# Editing a Nanobody against Profilin from *Aspergillus terreus*

The target was profilin from the mold *Aspergillus terreus*, a member of a family of small actin-binding proteins; the chain shown may be one domain of it. The binder was a nanobody, a single antibody domain that grips through three loops, CDR1 to CDR3. Both chains are numbered sequentially.

Target sequence: MGAHSAVWQAAIASHDLSGVEASSAGFTLSPQELSGIAAVYQDPTSGFTNGLTIGGEKFVAIKADDRSIYGKKGKEGIVVVKAKSCVMIAHHGESVQTTNAATVVENLVDYINKYS

Starting nanobody: QVQLVESGGGSVQAGGSLRLSCAASGNISSIYAMGWFRQGPGKEREGVASIRTGDGSTYYTDSVKGRFTISQDNAKNTIYLQMNSLKPEDTAMYFCAGADNPFGFILYRGLFPYWGRGTQVTVSS

Predicted starting complex, target first:
Amino acid sequence: MGAHSAVWQAAIASHDLSGVEASSAGFTLSPQELSGIAAVYQDPTSGFTNGLTIGGEKFVAIKADDRSIYGKKGKEGIVVVKAKSCVMIAHHGESVQTTNAATVVENLVDYINKYS
Amino acid sequence: QVQLVESGGGSVQAGGSLRLSCAASGNISSIYAMGWFRQGPGKEREGVASIRTGDGSTYYTDSVKGRFTISQDNAKNTIYLQMNSLKPEDTAMYFCAGADNPFGFILYRGLFPYWGRGTQVTVSS
């Protein structure tokens, strides 16, 4: 098993983004940050123009649609994917490529949807 | 393919202690995190504790903090749950779970593809 734990943070939010249902230690998302995610789902232009704040850090969206929002801050990134029952929010550090992180999170959401 | 086998369940009086074990075998090189879930009568399965296998960091649900300790022995590919100060509310089937993804430290059932068959813990008053 590899020592990859220091480069990933994640949270599971309710489907309506009203609250955090579970998160990694130290990864705190405010109600304002959850509302920001909801706003990007409603209007992706805001993610491309104004970005998103996640865990106190600002990211610029590079993809945003009705399911998935990918954002970047330098070599760091976020991946937000909406499942049927929840929203998965992940942050990756500089040693992870956003496309690889996106693949992992998308597959996990597919798994969640299969069993929810 | 990963196989998880729990042991150590049983009956105990309130205030007592039990230690659960979960041995992992198969394609375990990809396991990033392991944890314990429990399901009481008429309840949904809930997360209890998890451990990140690489660095040993732990997470606990609030109801067990200070009473339960998760640990690992990587030489034996085994995790443990030391359960102290047991309460009747802790009565449940306890399941070992494994995650082959970097998010398994979150105690959300949908993130764990591998499960054991469970071991019963019964705490009488």
């Amino acid at each position: 098993m590899g020592a990859h734990s220091a480069v990933w943070q994640a949270a599971i939010a309710s489907h309506d983004l009203s609250g955090v249902e579970a998160s990694s230690a130290g990864f705190t998302l405010s109600p304002q940050e959850l509302s920001g995610i909801a706003a990007v789902y409603q209007d992706p232009t805001s993610g491309f123009t104004n970005g998103l704040t996640i865990g106190g850090e600002k990211f610029v969206a590079i993809k945003a649609d009705d399911r998935s929002i990918y954002g970047k801050k330098g070599k760091e990134g976020i991946v937000v994917v909406k499942a049927k029952s929840c929203v998965m929010i992940a942050h990756h550090g500089e040693s992870v490529q956003t496309t690889n992180a996106a693949t992992v999170v998308e597959n996990l959401v597919d798994y969640i949807n299969k069993y929810s | 393919q990963v196989q998880l086998v729990e042991s150590g369940g049983g009956s105990v009086q309130a205030g007592g202690s039990l230690r659960l074990s979960c041995a992992a075998s198969g394609n375990i090189s990809s396991i990033y995190a392991m944890g314990w879930f429990r399901q009481g009568p008429g309840k949904e399965r809930e997360g209890v504790a998890s451990i990140r296998t690489g660095d040993g960091s732990t997470y606990y649900t609030d109801s067990v903090k200070g009473r339960f300790t998760i640990s690992q022995d990587n030489a034996k590919n085994t995790i443990y749950l030391q359960m102290n100060s047991l309460k009747p509310e802790d009565t449940a089937m306890y399941f070992c779970a494994g995650a082959d993804n970097p998010f398994g430290f979150i105690l959300y059932r949908g993130l764990f593809p591998y499960w054991g068959r469970g071991t019963q813990v019964t705490v009488s008053s």

The site combined helical residues (A3, H4, L108, Y111, I112, Y115), strand residues (W8 to I12, E21 to S23, M88) and nearby loops. Much of it was greasy, with polar groups such as E21 and the tyrosine hydroxyls among the hydrophobic side chains. In the starting model, CDR3 did most of the work: binder F103, I106, Y108 and L111 all packed against this surface.

Every structure and every verdict below was computed, and no laboratory binding measurement supports them.

## G110->T

The first variant changed one CDR3 residue. Binder G110 lay at the edge of the interface, just brushing target Y111 and I112. The edit was predicted to be beneficial, so T110 entered the running best. T110 still made only marginal contact, now reaching target L108 as well, while binder P102 and F103 shifted their packing slightly. Threonine offers a small side chain where glycine has none, but such modest contacts hardly explain the gain.

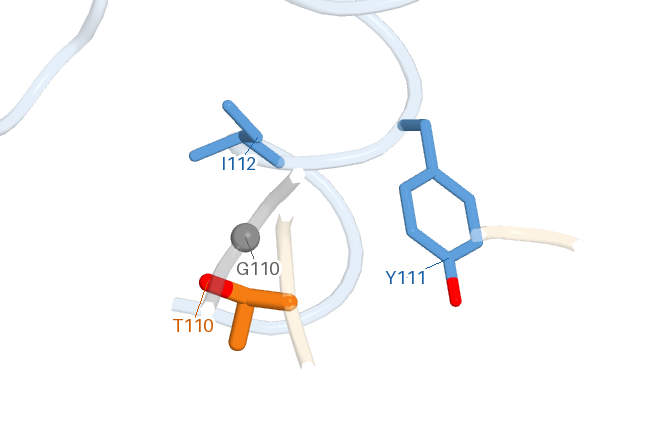
Close-up of G110->T, with the old side chain gray, the new one orange and target residues Y111 and I112 blue. Throughout, dashed lines are the polar contacts of just the one model drawn; the discussion ignores those that don't recur across predictions.

## R52->I and G54->K

Both edits fell in CDR2. The side chain of binder R52 hydrogen-bonded to the backbone of target S5 and W8, and the backbone of binder G54 hydrogen-bonded to S5. Together, the edits were predicted to stabilize the complex strongly, and both were carried forward. Yet neither I52 nor K54 kept a steady contact. The pose shifted, and binder F103 regained packing on target W8 and A90. That greasy contact may have outweighed the lost polar ones; the separate contributions remain unknown.

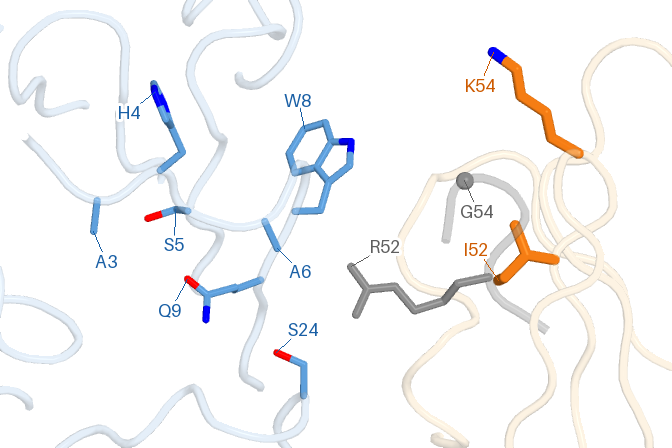
Close-up of R52->I and G54->K, with target residues A3, H4, S5, A6, W8, Q9 and S24.

## F103->H and T110->G

Binder F103 sat deep in a hydrophobic patch formed by target W8, A10, M88, A90, V104, V105 and L108. Binder T110 packed on target I112. The modelled interface deteriorated sharply with this pair, and the running best stood. H103 touched only L108, and G110 merely grazed Y111 and I112. A new hydrogen bond from binder D100 to target Y111 did not compensate. Histidine is smaller and more polar than phenylalanine, a likely handicap in so greasy a patch.

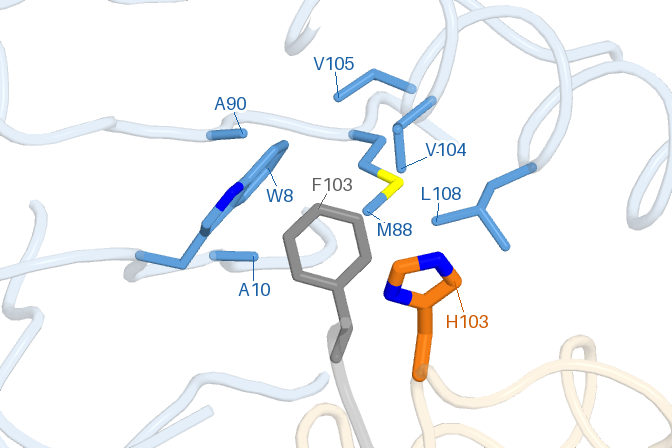
Close-up of F103->H, with target residues W8, A10, M88, A90, V104, V105 and L108.

## T110->V and L111->M

Here T110, on target I112, was edited along with binder L111, which packed on target I12 and M88. The pair was predicted to be deleterious, so neither edit was kept. V110 and M111 touched the same target residues as their predecessors. The contacts therefore do not explain the loss, even though both replacements were hydrophobic.

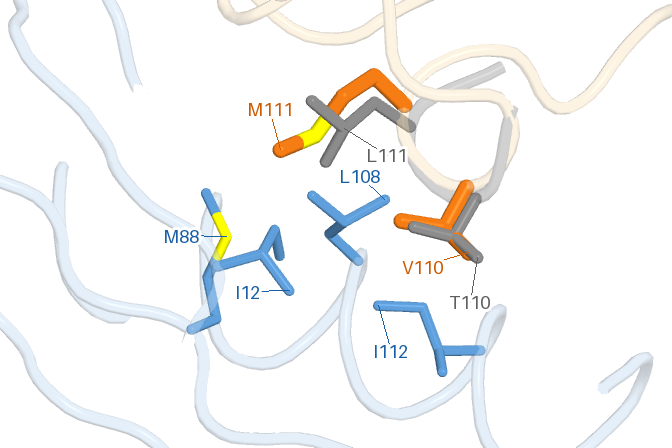
Close-up of T110->V and L111->M, with target residues I12, M88, L108 and I112.

## L111->R and P113->R

This variant placed two arginines late in CDR3. Binder L111 packed on target I12 and M88, and binder P113 on target Y111. The edits were predicted to destabilize the complex severely, and the running best was unchanged. The binder settled into a different pose, where R111 packed on target Y111 and R113 held nothing steadily. A positively charged side chain is probably a poor substitute for leucine against isoleucine and methionine.

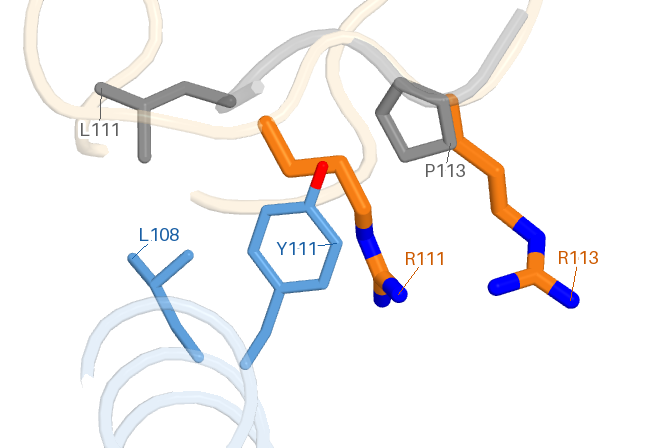
Close-up of L111->R and P113->R, the old binder laid onto the new pose, with target residues L108 and Y111.

## F105->P and Y108->N

Binder F105 packed on target W8, Q9 and S24. Binder Y108 packed on I12, E21 and A22 and hydrogen-bonded to E21. Replacing both was predicted to be very harmful, and neither edit was retained. The model could not place the variant reliably, so its contacts cannot be read. Both edits removed an aromatic ring, which may have cost packing surface.

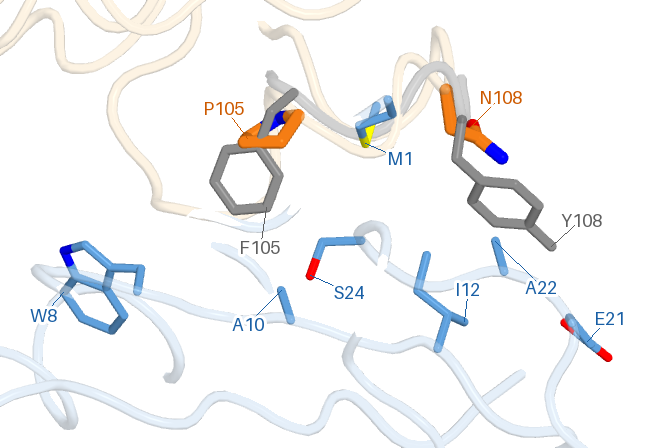
Close-up of F105->P and Y108->N, with target residues M1, W8, A10, I12, E21, A22 and S24.

## F105->L and F112->Y

F105, with its contacts to target W8, Q9 and S24, was edited again, alongside binder F112, which only skimmed target Y111. The modelled interaction became far weaker, leaving the running best in place. L105 kept just a faint touch on S24, whereas Y112 behaved as F112 had. Leucine lacks the aromatic ring that could lie against tryptophan, a plausible part of the loss, though the edits were not tested apart.

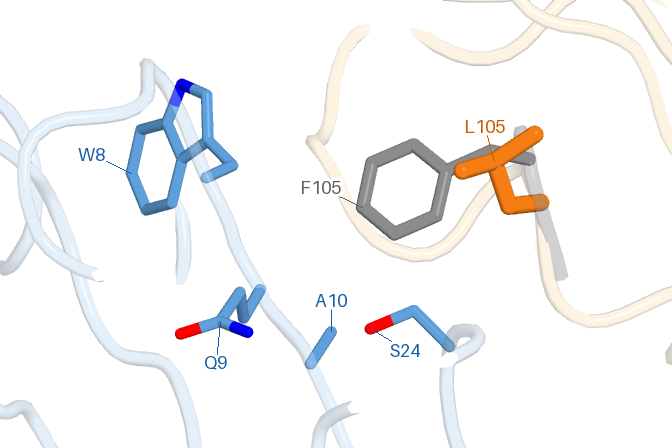
Close-up of F105->L, with target residues W8, Q9, A10 and S24.

## A99->P and T110->G

Binder A99 had no steady target contact; T110 packed on target I112. This pair was predicted to be strongly deleterious and was not carried forward. No dependable placement emerged, so there were no new contacts to interpret. Nor do the old contacts show why the damage was so great.

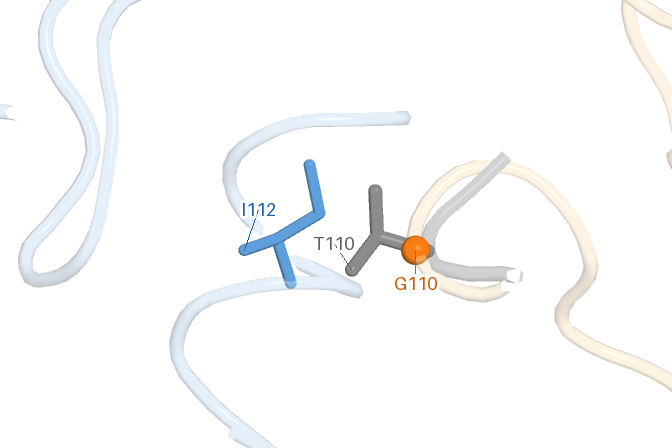
Close-up of T110->G, the variant laid onto the earlier design's pose, with target residue I112.

## N101->F and F103->Y

Binder N101 packed on target L108, next to F103 in its hydrophobic patch. The modelled interface deteriorated greatly when both changed, and the running best remained. The predicted placement was too uncertain to assign contacts. Tyrosine does add a polar hydroxyl to the ring, which may sit badly among greasy neighbors, but N101->F could equally have contributed.

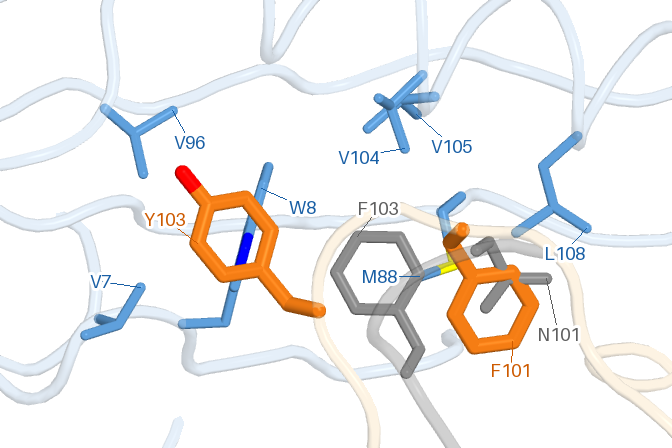
Close-up of N101->F and F103->Y, the variant laid onto the earlier design's pose, with target residues V7, W8, M88, V96, V104, V105 and L108.

## Y32->Q and L107->I

Binder Y32, in CDR1, had packed on target H4 in the starting model but no longer held a steady contact. Binder L107, in CDR3, had none either. The pair was predicted to be helpful, and Q32 and I107 joined the running best. Neither new residue gained a steady contact, so the interface offers no explanation for the improvement.

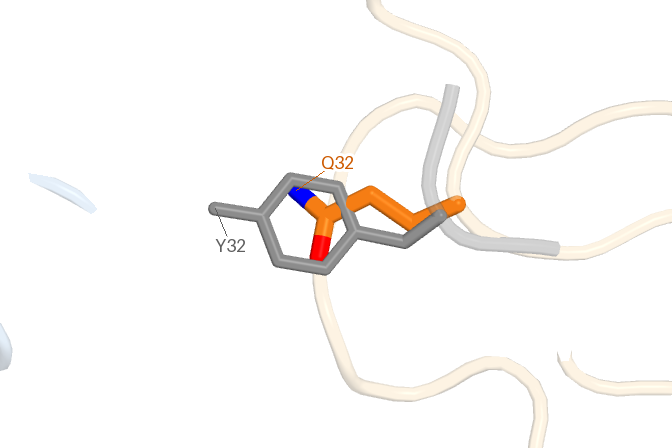
Close-up of Y32->Q, with no target residue close enough to be drawn.

## K54->G and N101->I

This variant restored the original glycine at position 54, where K54 touched nothing steadily, and replaced N101, which packed on target L108. It was predicted to be very harmful, so the running best kept K54 and N101. After a shift in pose, I101 packed on target Y111, and binder D100 hydrogen-bonded to target Y111 and Y115. P102 lost its contacts with W8 and V104, and F103 lost W8. The contacts pull both ways and do not settle which edit did the harm.

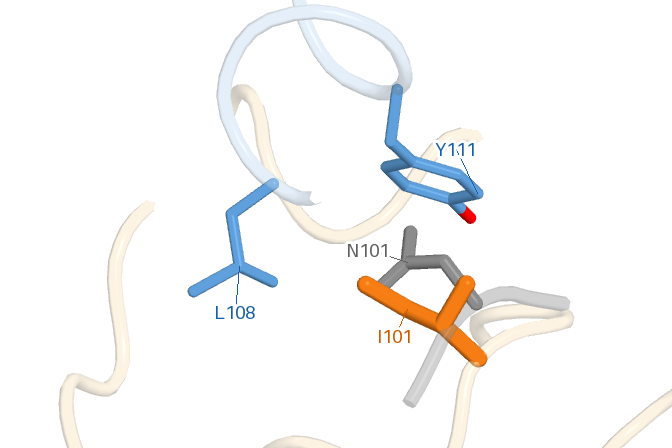
Close-up of N101->I, the old binder laid onto the new pose, with target residues L108 and Y111.

## P102->V and T110->W

Binder P102 packed on target W8 and V104, and T110 on target I112. Together the edits were predicted to destabilize the complex markedly, and neither was kept. V102 lost steady contact, while W110 spread over target I112, Y115 and S116. More contact at position 110 was evidently not enough in the model; tryptophan's bulk may have been hard to accommodate.

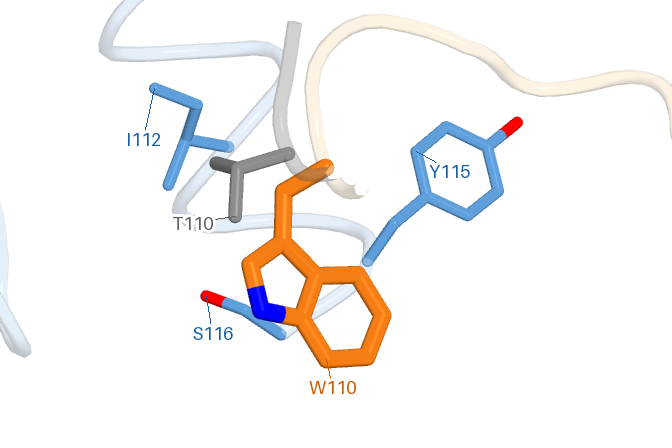
Close-up of T110->W, with target residues I112, Y115 and S116.

## F103->L and L111->G

Two hydrophobic CDR3 residues were trimmed: F103, in its patch around target W8, M88 and L108, and L111, on target I12 and M88. The modelled interaction weakened drastically, so both original residues stayed. The new pose was too unreliable to yield contacts. Both edits shrank greasy side chains, and the lost hydrophobic surface is a reasonable suspect.

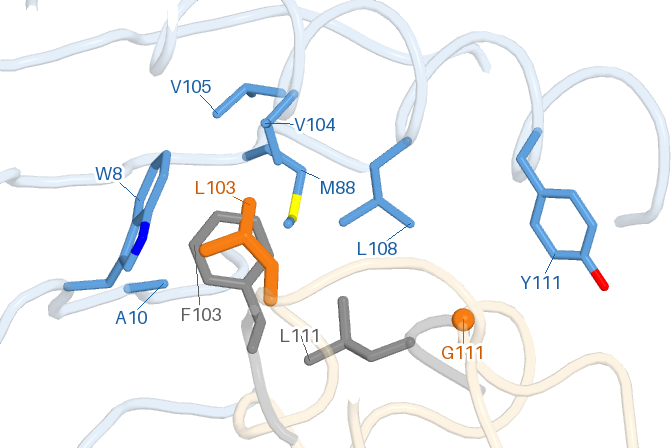
Close-up of F103->L and L111->G, with target residues W8, A10, M88, V104, V105, L108 and Y111.

## S57->Q and Y108->D

Binder S57, in CDR2, had no steady contact, while Y108 packed on target I12, E21 and A22 and hydrogen-bonded to E21. The variant was predicted to be deleterious, and the running best was retained. Q57 found no partner, D108 lost all steady contact, and the pose shifted. Aspartate lacks tyrosine's ring and carries the same negative charge as E21, which probably made it unwelcome there.

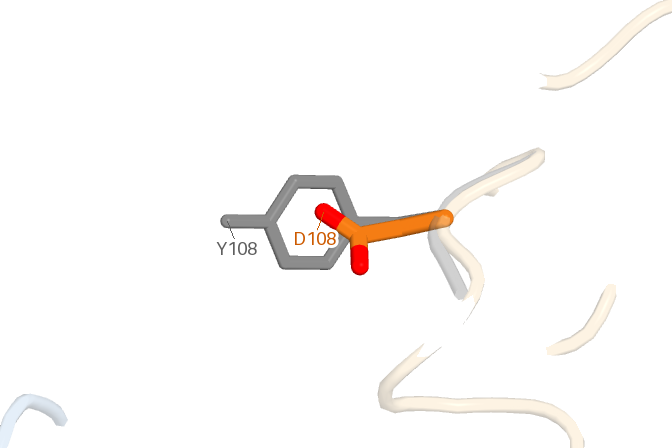
Close-up of Y108->D, the old binder laid onto the new pose, with no target residue close enough to be drawn.

## T110->G

This single edit tested position 110 alone, where T110 packed on target I112. It was predicted to be harmful, and T110 stayed. G110 only skimmed target L108, Y111 and I112, and binder I106 lost its packing on I12. In this context, glycine's lack of a side chain probably cost useful contact.

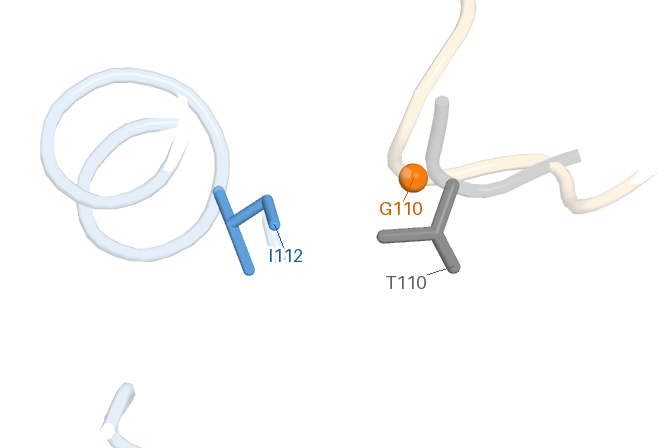
Close-up of T110->G, with target residue I112.

## N101->I and T110->G

The same glycine edit was now paired with N101->I, replacing the asparagine that packed on target L108. The modelled interface improved, and I101 and G110 became part of the running best. I101 packed on target Y111, D100 hydrogen-bonded to Y111, partly through its backbone, and binder Y59 packed on H4. Since T110->G alone had been harmful, N101->I made the difference within this pair, perhaps by offering a greasy side chain to the tyrosine.

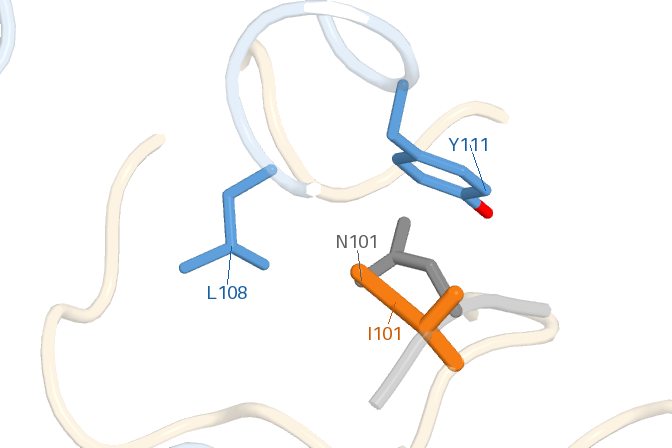
Close-up of N101->I, the old binder laid onto the new pose, with target residues L108 and Y111.

## D100->I and F105->W

Binder D100 now hydrogen-bonded to target Y111 and Y115, while F105 packed on H4, V7, W8, Q9, A10 and S24. Changing both was predicted to be deleterious, so neither edit was adopted. I100 kept the backbone hydrogen bond to Y111 and packed on both tyrosines; W105 kept most of F105's contacts. Isoleucine's side chain cannot hydrogen-bond, a likely cost beside two tyrosines, although Y108 also lost its bond to E21.

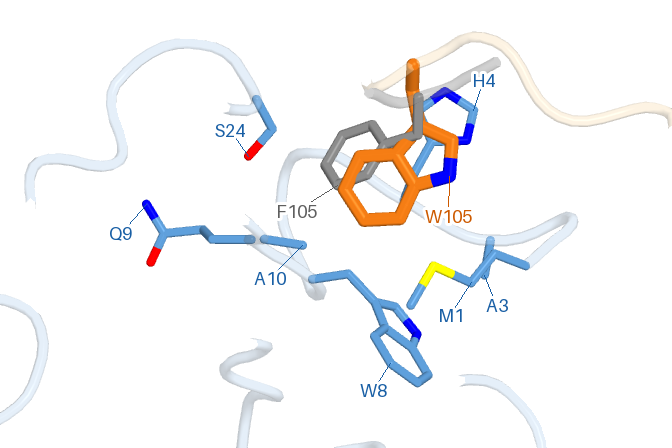
Close-up of F105->W, with target residues M1, A3, H4, W8, Q9, A10 and S24.

## The resulting design

The overall best was the variant with N101->I and T110->G. Relative to the start it carried Y32->Q, R52->I, G54->K, N101->I and L107->I, with position 110 back to glycine. It was predicted to be far better than the starting nanobody.

Final nanobody: QVQLVESGGGSVQAGGSLRLSCAASGNISSIQAMGWFRQGPGKEREGVASIITKDGSTYYTDSVKGRFTISQDNAKNTIYLQMNSLKPEDTAMYFCAGADIPFGFIIYRGLFPYWGRGTQVTVSS

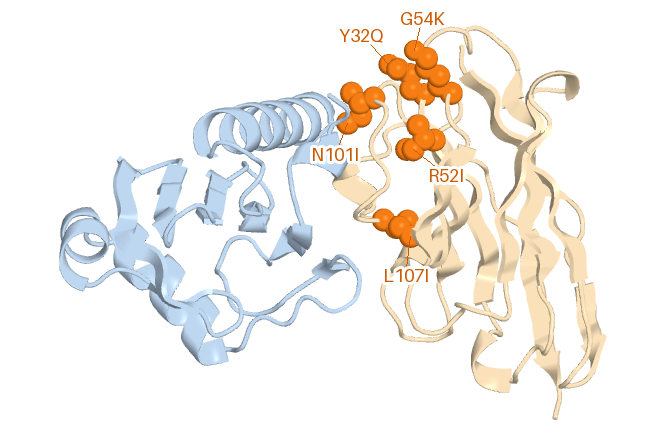
The whole final complex, with the target pale blue, the binder pale orange, and the side chains that differ from the start shown as orange spheres.

## What this target wants from a binder

The predictions favored a CDR3 that set large hydrophobic side chains into the greasy site and placed a few polar groups precisely. At binder position 103, phenylalanine was favored: histidine, tyrosine and leucine all appeared in much worse variants, though always with a second edit. Position 105 likewise favored phenylalanine over proline, leucine or tryptophan, again only in paired tests. Position 108 favored tyrosine, which could pack on target I12 and bond to E21; asparagine and aspartate both came in losing pairs.

Leucine was the safest choice at position 111, where methionine, arginine and glycine all accompanied losses. I106 packed steadily on the target strands but was never edited, so its importance is only inferred. Near target Y111 and Y115, the predictions favored aspartate at 100, able to hydrogen-bond, beside isoleucine at 101.

Context mattered. Isoleucine at 101 accompanied a gain with G110 but a large loss with K54->G and T110. Glycine at 110 was harmful beside N101 yet acceptable beside I101. The gains from the CDR2 pair and from Y32->Q with L107->I came without new steady contacts at the edited positions, so they teach no clear contact rule. The predictions advise against putting charge into the hydrophobic patches, trimming the large CDR3 side chains, or judging an edit by its contacts alone.